The starting design is a 112-residue nanobody, modelled against a helical stretch of an ArsR/SmtB family transcription factor from Halobacterium hubeiense. Computation supplies every structure and every rise or fall in binding described here, and no measurement confirms them.

Target: MSTPSETNRGGFSVEKVDSCHNGKKALEVLGDRTAVRVLKSLTEQKSTPEISEECGIPLSTAYRKVNELEEAGLIHESTPGLPNDPVKYTRAVEGIFIALGEDLNIEYFLTE

Starting design: EVQLVESGGGLVQAGGSLRLSCVASGITISDSPLAWYRQPPGNERDWVATIGDTNIDYADSVKGRFTVSRDNAKNTLYLQMNSLEPEDTATYYCWDYKRKIWGQGTLVTVSS

Predicted starting complex, target first:
Amino acid sequence: MSTPSETNRGGFSVEKVDSCHNGKKALEVLGDRTAVRVLKSLTEQKSTPEISEECGIPLSTAYRKVNELEEAGLIHESTPGLPNDPVKYTRAVEGIFIALGEDLNIEYFLTE
Amino acid sequence: EVQLVESGGGLVQAGGSLRLSCVASGITISDSPLAWYRQPPGNERDWVATIGDTNIDYADSVKGRFTVSRDNAKNTLYLQMNSLEPEDTATYYCWDYKRKIWGQGTLVTVSS
């Protein structure tokens, strides 16, 4: 794995998501209560049916929220252990920083 | 080999109706939740409606005016759009959640 980009903040590597598309998507999903419940439920990797059951939301809603979170870069697919294993998702980040200035800047924090 | 192809877009006056189709080839659509999205000119892609096995959801802006359905025998997803408004002007896309594929889109223009 390559070295972290340019910043080390207390044991985290930082990935900036300063593009208009990804930053805007992050703000939209963090303002969505259901998407946040899904994000918070991923204390360990889970499939979309598991997310639906645990969050108490319809399966189609779970697919939609997972898609939105993945587009925002907040979750990603886990590497499958076996070929027939269901697709599972896990958090892609440990934290999110929003800097206030002339423009909002969003940074994703990853642990090394 | 797998494709989703939208059709049925065009120019329509406000208050009018259109029916969009999304024909799948190389896959069977009944085994995945499906969605319609739209991208207004100069804007990001917005969710319109999702259809799953047991649940159908609509964006608030289209509830009561749009109806999503599917015909598994024809491997086709539909969007019936009634009472069209100029703000419905967009390129409409179908989306397959499990396979993560988009169609190429069909343009709907609603004139006042």

Numbering is sequential along each chain, with no antibody scheme. The binder's CDR2 meets one end of the site, where Asn55 lies against target Pro58, a loop residue, and hydrogen-bonds to target Ser60. Binder Thr50 also touches Ser60, and Asp57 hydrogen-bonds to target Thr61. Pro33 of CDR1 rests on target Ser60 and Tyr63, and framework Trp47 on target Arg64.

In CDR3, Tyr97 spans the target's helical Tyr63, Arg64 and Asn67, with Trp95 against Asn67 and Lys98 against Tyr63. Binder Lys100 forms salt bridges with target Glu70 and Glu77 and a hydrogen bond with target Tyr89, the latter two on strands.

Q: What does T54D, in CDR2, do to the starting design?

A: Predicted binding is improved. Binder Thr54 has no steady partner, whereas Asp54 sits against target Pro58 and Leu59 and hydrogen-bonds to Ser60 and the Leu59 backbone. A short carboxylate suits the exposed backbone NH groups typical of a helix's beginning, which may explain the gain. This becomes the running best, in which binder Asn55 now bonds to target Thr61 and Asp57 forms a salt bridge with target Arg64.

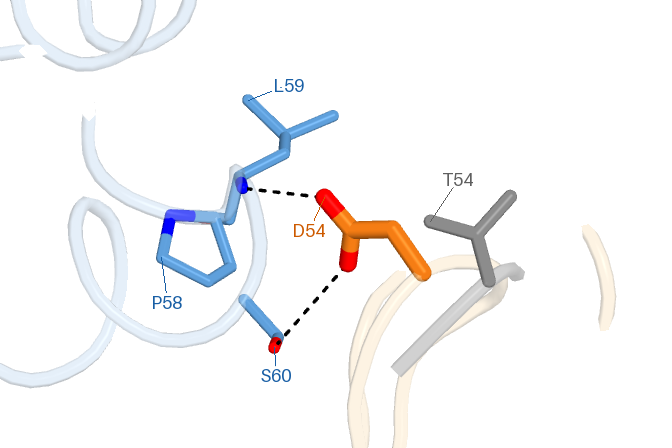
T54D beside target Pro58, Leu59 and Ser60, with the old side chain gray, the new one orange and the target's residues blue. Dashes in these pictures mark polar contacts in a single prediction; the discussion ignores those that don't recur across predictions.

Q: How do S30I in CDR1 and D53S and N55T in CDR2 fare together?

A: Predicted binding is much weaker, and no reliable pose emerges. Of the replaced residues, only Asn55 holds the target steadily, at Pro58 and Thr61. A shorter, branched threonine may fail to keep those contacts, though either companion replacement could be responsible.

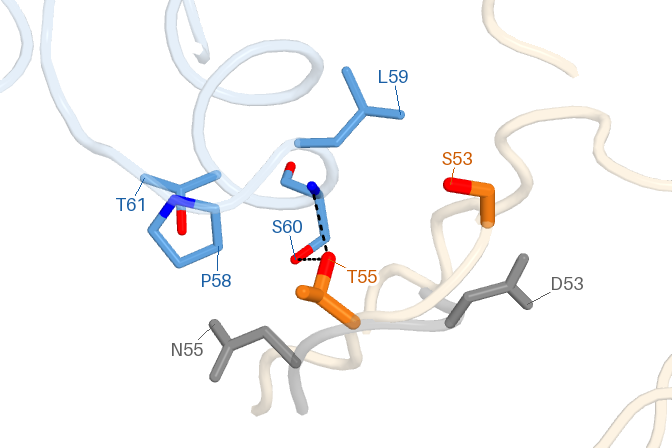
N55T and D53S with target Pro58, Leu59, Ser60 and Thr61.

Q: What about G52A and I56T in CDR2, with K98N in CDR3?

A: Predicted binding is essentially unchanged. Binder Gly52 only grazes target Ser60, while alanine's methyl reaches Leu59, Ser60 and Tyr63. Thr56 brushes Ser60, and Asn98 keeps little of the lysine's contact with Tyr63. Binder Asp53 and Asn55 take over Leu59 from Asp54. Gains and losses may cancel, and the running best stays.

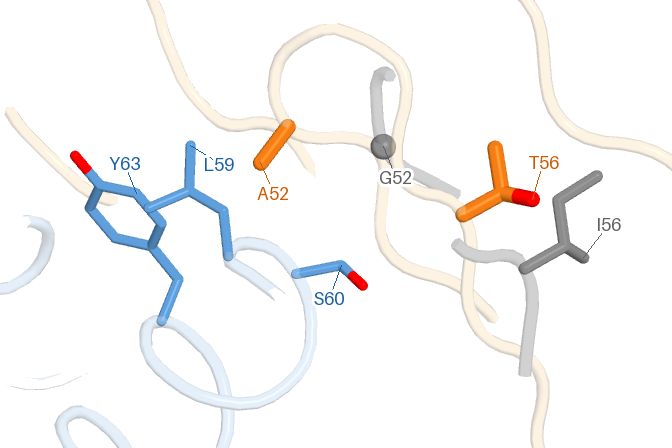
G52A and I56T with target Leu59, Ser60 and Tyr63.

Q: Suppose the binder takes P33G, D54Q and Y97K, one in each CDR?

A: The design underperforms badly in silico and cannot be placed with confidence. It gives up the proline and tyrosine rings that meet target Tyr63, along with the aspartate bonded to target Leu59 and Ser60. All the substitutes are more flexible, but their effects cannot be separated.

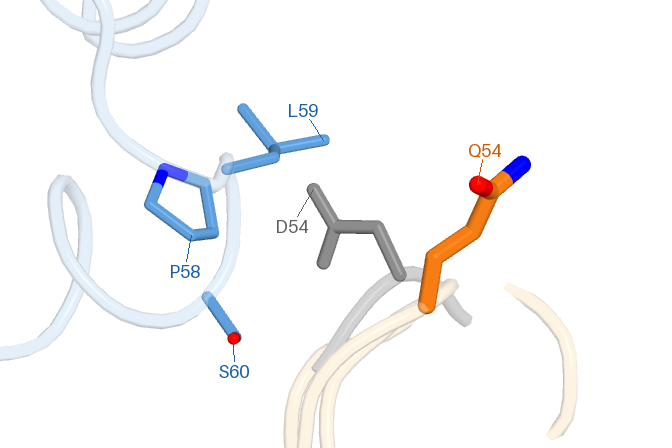
D54Q, laid onto the earlier pose, with target Pro58, Leu59 and Ser60.

Q: What follows from T50P, D54G and D57Q, all in CDR2?

A: Predicted binding is greatly reduced. Binder Pro50 keeps target Ser60 and adds Arg64, but Gly54 retains none of the aspartate's contacts. Gln57 hydrogen-bonds to target Thr61 and Arg64 in place of the salt bridge. Losing both carboxylates is a plausible cause, as is backbone strain from proline.

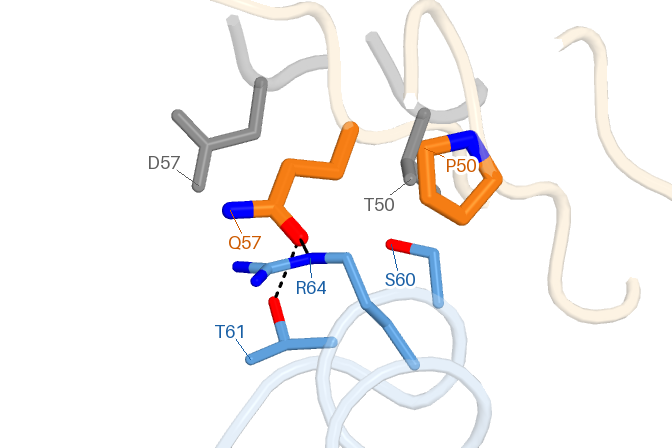
D57Q and T50P with target Ser60, Thr61 and Arg64.

Q: And T50Y by itself?

A: Predicted binding is weaker. Binder Thr50 touches just target Ser60, while the tyrosine covers Leu59 and Tyr63 as well. Binder Asp57 gains a bond to Ser60, but Asp54 leaves Leu59 and Pro33 leaves Ser60. The ring may crowd this end of the helix, so wider contact need not mean a better fit.

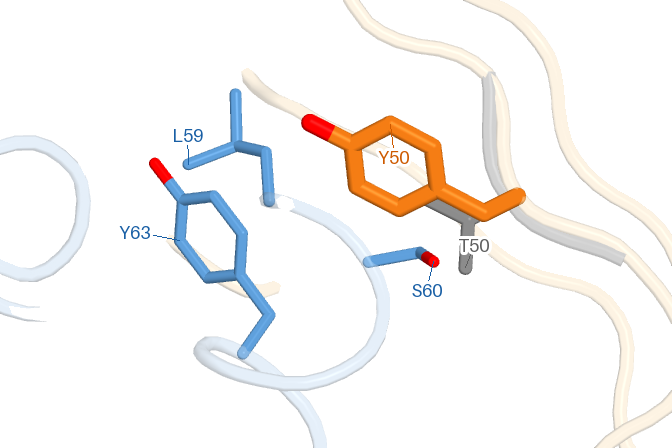
T50Y with target Leu59, Ser60 and Tyr63, the old binder laid onto the new pose.

Q: How does CDR1 respond to P33I?

A: Predicted binding stays about level. Isoleucine rests on target Ser60 and Tyr63 just as proline does, suggesting that a modest nonpolar side chain suffices and proline's rigidity is dispensable. The running best keeps Pro33.

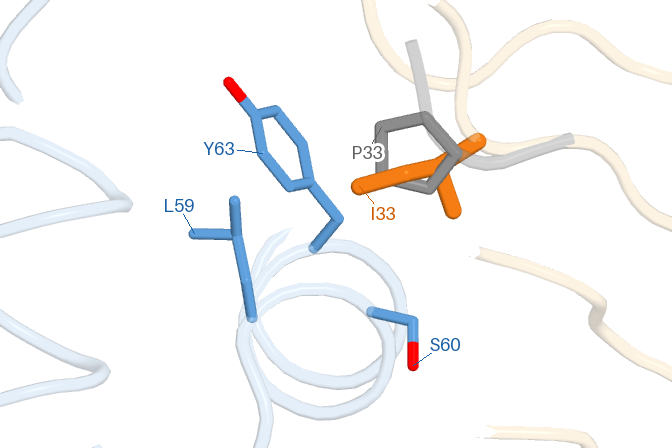
P33I with target Leu59, Ser60 and Tyr63.

Q: What happens with T50N in CDR2 plus W95Y and K100L in CDR3?

A: Predicted binding falls steeply, leaving no dependable pose. The replacements alter a contact with target Ser60, shrink the ring against target Asn67 and remove the charge that pairs with target Glu70 and Glu77. Leucine cannot form those salt bridges, but the combination does not show how much that costs.

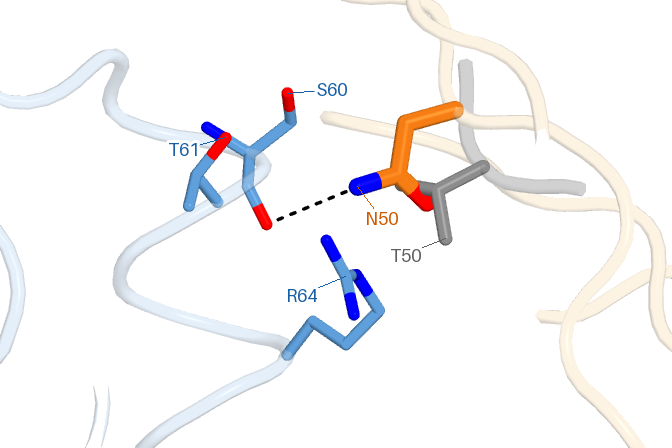
T50N with target Ser60, Thr61 and Arg64.

Q: What is the effect of Y97L, in CDR3?

A: The design underperforms by a wide margin in silico. Leucine still touches target Tyr63 and Arg64, but trades the tyrosine's packing against Asn67 for a backbone hydrogen bond. Binder Trp95 also loses Asn67, and Asp54 its packing against target Leu59. Hydrophobicity alone seems insufficient where a broad, flat ring can span the helix.

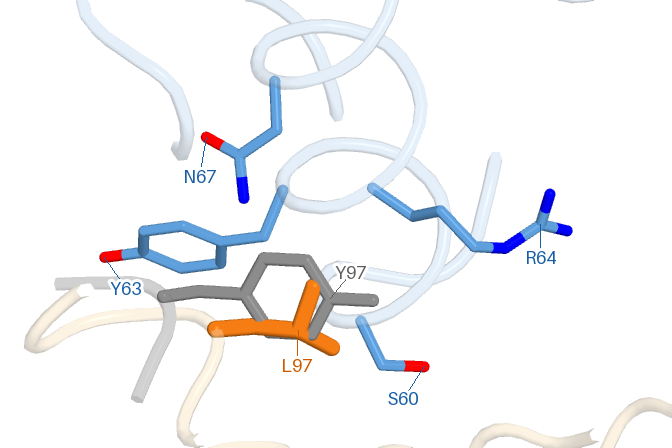
Y97L with target Ser60, Tyr63, Arg64 and Asn67.

Q: Where do P33Y, G52L and N55F lead, across CDR1 and CDR2?

A: Predicted binding is far weaker, with no trustworthy arrangement of the complex. The original residues lie around target Pro58, Ser60, Thr61 and Tyr63, and every substitute is larger. Crowding is a reasonable inference, and phenylalanine also cannot supply the asparagine's hydrogen bond to Thr61.

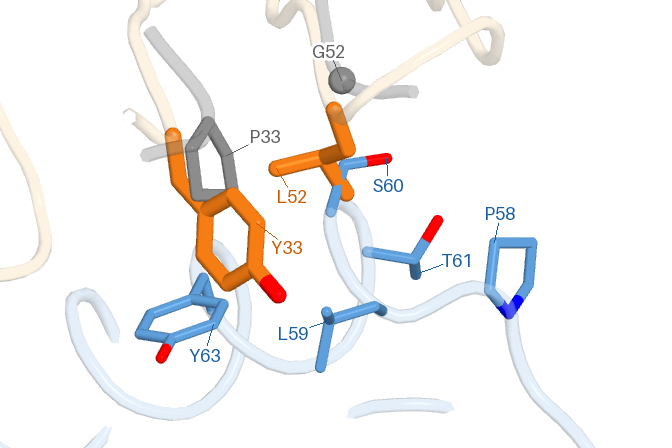
P33Y and G52L, laid onto the earlier pose, with target Pro58, Leu59, Ser60, Thr61 and Tyr63.

Q: What does K98F do in CDR3?

A: Predicted binding is sharply reduced. Phenylalanine lies against target Tyr63 as lysine does, and binder Asn55 gains a hydrogen bond to target Ser60, so the contacts do not explain the drop. Asparagine is tolerated here in an earlier combination, which argues against lost charge as the whole reason.

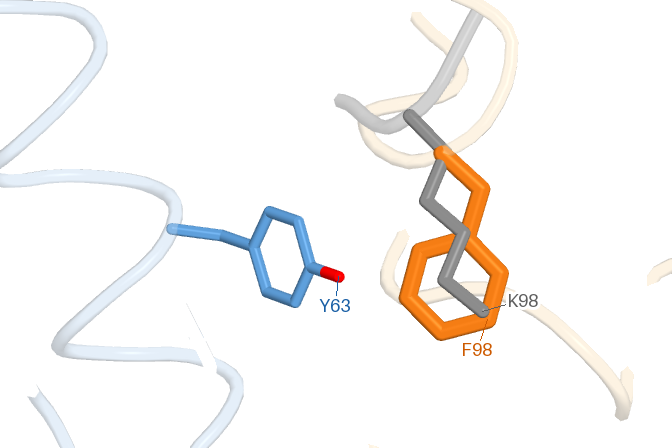
K98F with target Tyr63.

Q: How does N55F behave alone?

A: It underperforms in silico. Binder residue 55 gives up target Pro58 and the hydrogen bond to Thr61, and its ring settles against Leu59, Ser60 and Tyr63. The pose shifts, taking binder Asp54 off Leu59 and bringing framework Glu44 into a salt bridge with target Lys24, but also near the like-charged target Glu28. A large nonpolar group seems ill suited to this polar spot.

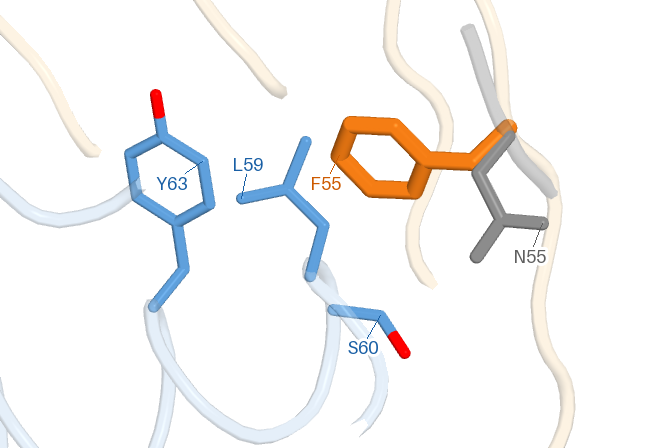
N55F with target Leu59, Ser60 and Tyr63, the old binder laid onto the new pose.

Q: What comes of D57S in CDR2 with Y97K and K100E in CDR3?

A: Predicted binding is much reduced, and the pose becomes uncertain. The binder loses its acidic partner for target Arg64 and its ring across the helix. Glu100 also puts negative charge where lysine pairs with target Glu70 and Glu77. Repulsion is plausible, though no replacement is isolated.

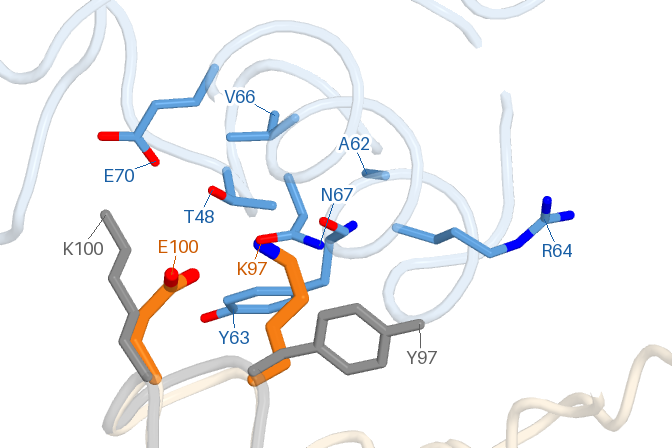
K100E and Y97K, laid onto the earlier pose, with target residues including Tyr63, Arg64, Asn67 and Glu70.

Q: What is the result of Y97Q?

A: This design underperforms heavily in silico, and the binder finds no convincing position. Glutamine can hydrogen-bond but lacks the flat surface that tyrosine lays over target Tyr63, Arg64 and Asn67. As with leucine, the missing ring is the likely cause.

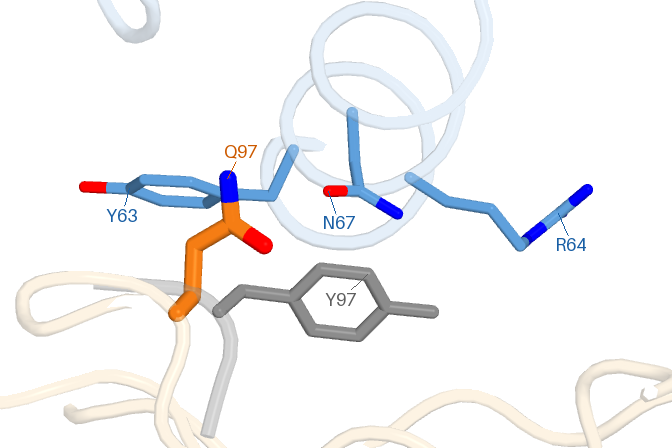
Y97Q with target Tyr63, Arg64 and Asn67.

Q: How do G52A, N55S and D57E combine in CDR2?

A: Predicted binding is stronger. Binder Ala52 reaches target Leu59 and Tyr63, where glycine only skims Ser60. Ser55 leaves the asparagine's partners, Pro58 and Thr61, to nestle against Leu59 and Ser60, hydrogen-bonding to both backbones and to the Ser60 side chain. The longer Glu57 keeps the salt bridge with target Arg64 while touching and hydrogen-bonding to Thr61.

Binder Asp53 now meets Leu59, Asp54 lets go of it, and Pro33 leaves Ser60. The loop appears to fit the start of the helix more closely, though no single replacement can claim the credit. All three pass into the new running best.

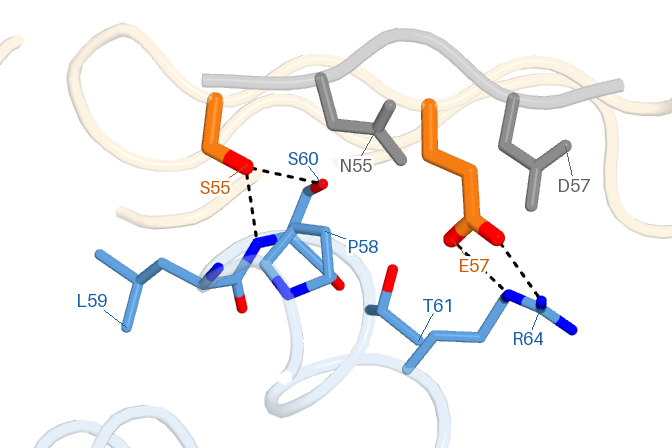
N55S and D57E with target Pro58, Leu59, Ser60, Thr61 and Arg64.

Q: What does K100L do on its own?

A: Predicted binding is reduced. The lysine's salt bridges with target Glu70 and Glu77 disappear, and leucine makes only glancing contact with Asn67 and Glu70. This acidic patch appears to favor a positive charge on a long side chain.

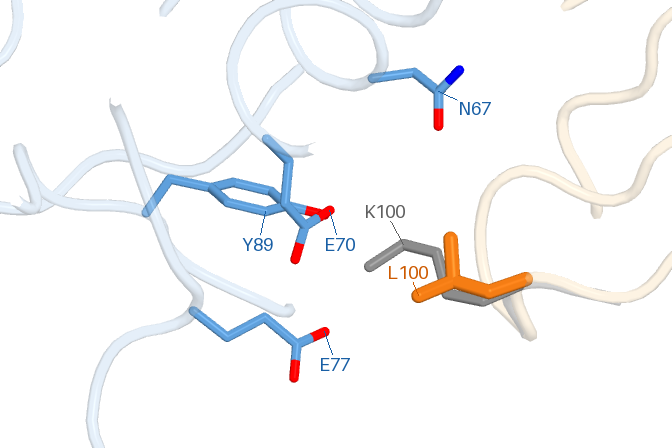
K100L with target Asn67, Glu70, Glu77 and Tyr89.

Q: What about A52P, D53P and S55T, within CDR2?

A: Predicted binding is considerably weaker. Binder residue 52 moves from target Leu59 and Tyr63 to Ser60, Pro53 scarcely reaches Leu59, and Thr55 loses the serine's hydrogen bonds. Binder Asp54 regains contact with Leu59, evidently without compensating. Adjacent prolines may distort the loop, or threonine's extra methyl may obstruct a close approach.

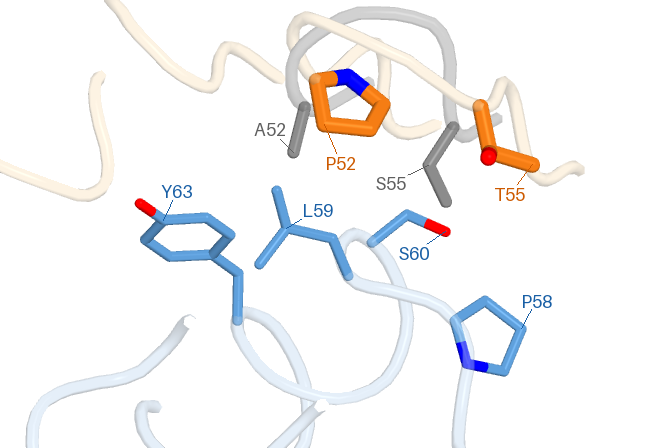
S55T and A52P with target Pro58, Leu59, Ser60 and Tyr63.

Q: How does Y97R fare in CDR3?

A: Predicted binding drops a long way. Arginine touches target Asn67, hydrogen-bonds to it and to Tyr89, and forms a salt bridge with Glu70. However, it abandons target Tyr63 and Arg64, and binder Trp95 loses Asn67. Even these new polar contacts apparently cannot replace the ring's coverage of the helix.

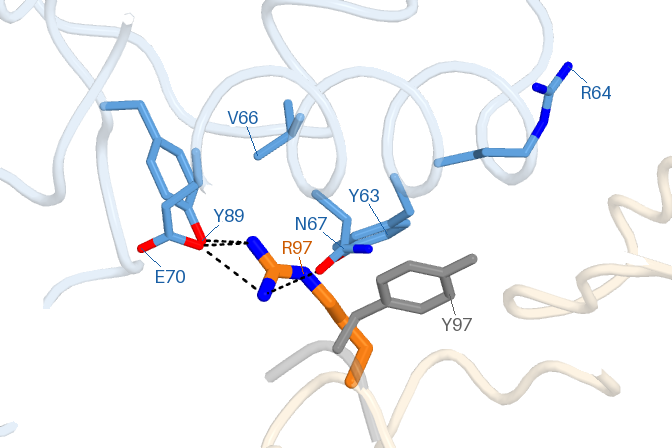
Y97R with target Tyr63, Arg64, Val66, Asn67, Glu70 and Tyr89.

Q: What do D53P, S55G and E57A do in CDR2?

A: In silico, the design underperforms severely. Binder Pro53 hardly meets target Leu59, and Gly55 and Ala57 merely brush Ser60. The serine's hydrogen bonds are gone, as is the glutamate's hold on target Thr61 and Arg64, and binder Ala52 slips from Tyr63 to Ser60. New hydrogen bonds, from binder Tyr37 to target Asn67 and from Asp54 to the Leu59 backbone, seem too little to offset this.

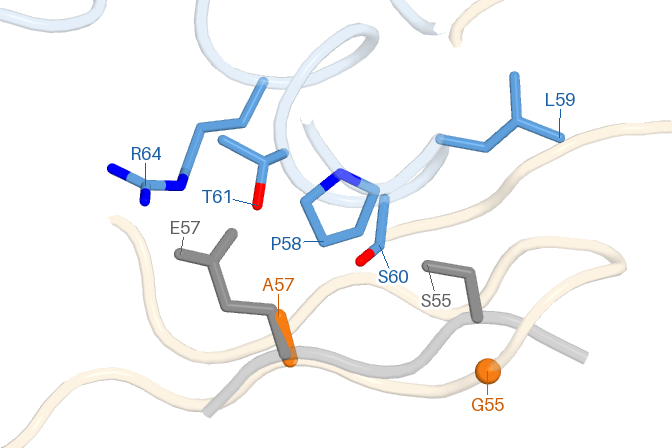
S55G and E57A with target Pro58, Leu59, Ser60, Thr61 and Arg64.

The best design overall carries T54D, G52A, N55S and D57E, all in CDR2. It far outperforms the starting design in silico, and its interface is predicted with confidence.

Final design: EVQLVESGGGLVQAGGSLRLSCVASGITISDSPLAWYRQPPGNERDWVATIADDSIEYADSVKGRFTVSRDNAKNTLYLQMNSLEPEDTATYYCWDYKRKIWGQGTLVTVSS

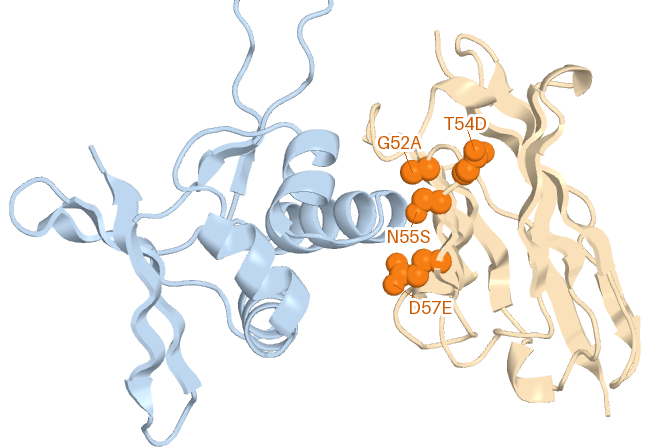
The whole final complex, with the target pale blue, the binder pale orange and the side chains that differ from the start as orange spheres.

Around target Leu59 and Ser60, the predictions favor compact residues and hydrogen bonds to the start of the helix: binder Thr50, Ala52, Asp53 and Ser55. Asp54 helps when introduced, although it has no steady target contact in the final model. Beside target Thr61 and Arg64 they favor an acidic side chain at binder position 57, with Trp47 against the arginine. Glu57, Ala52 and Ser55 earn their advantage as a group.

Across target Tyr63, Arg64 and Asn67, the predictions favor the aromatic ring of binder Tyr97, with Trp95 alongside and a modest nonpolar residue, proline or isoleucine, at 33. Target Glu70 and Glu77 are best met by the positive charge of binder Lys100.

The predictions weigh against large rings at binder positions 50 and 55, phenylalanine at 98, leucine at 100, and leucine, glutamine or arginine at 97. They also disfavor the combinations that put proline into CDR2 while removing its polar contacts.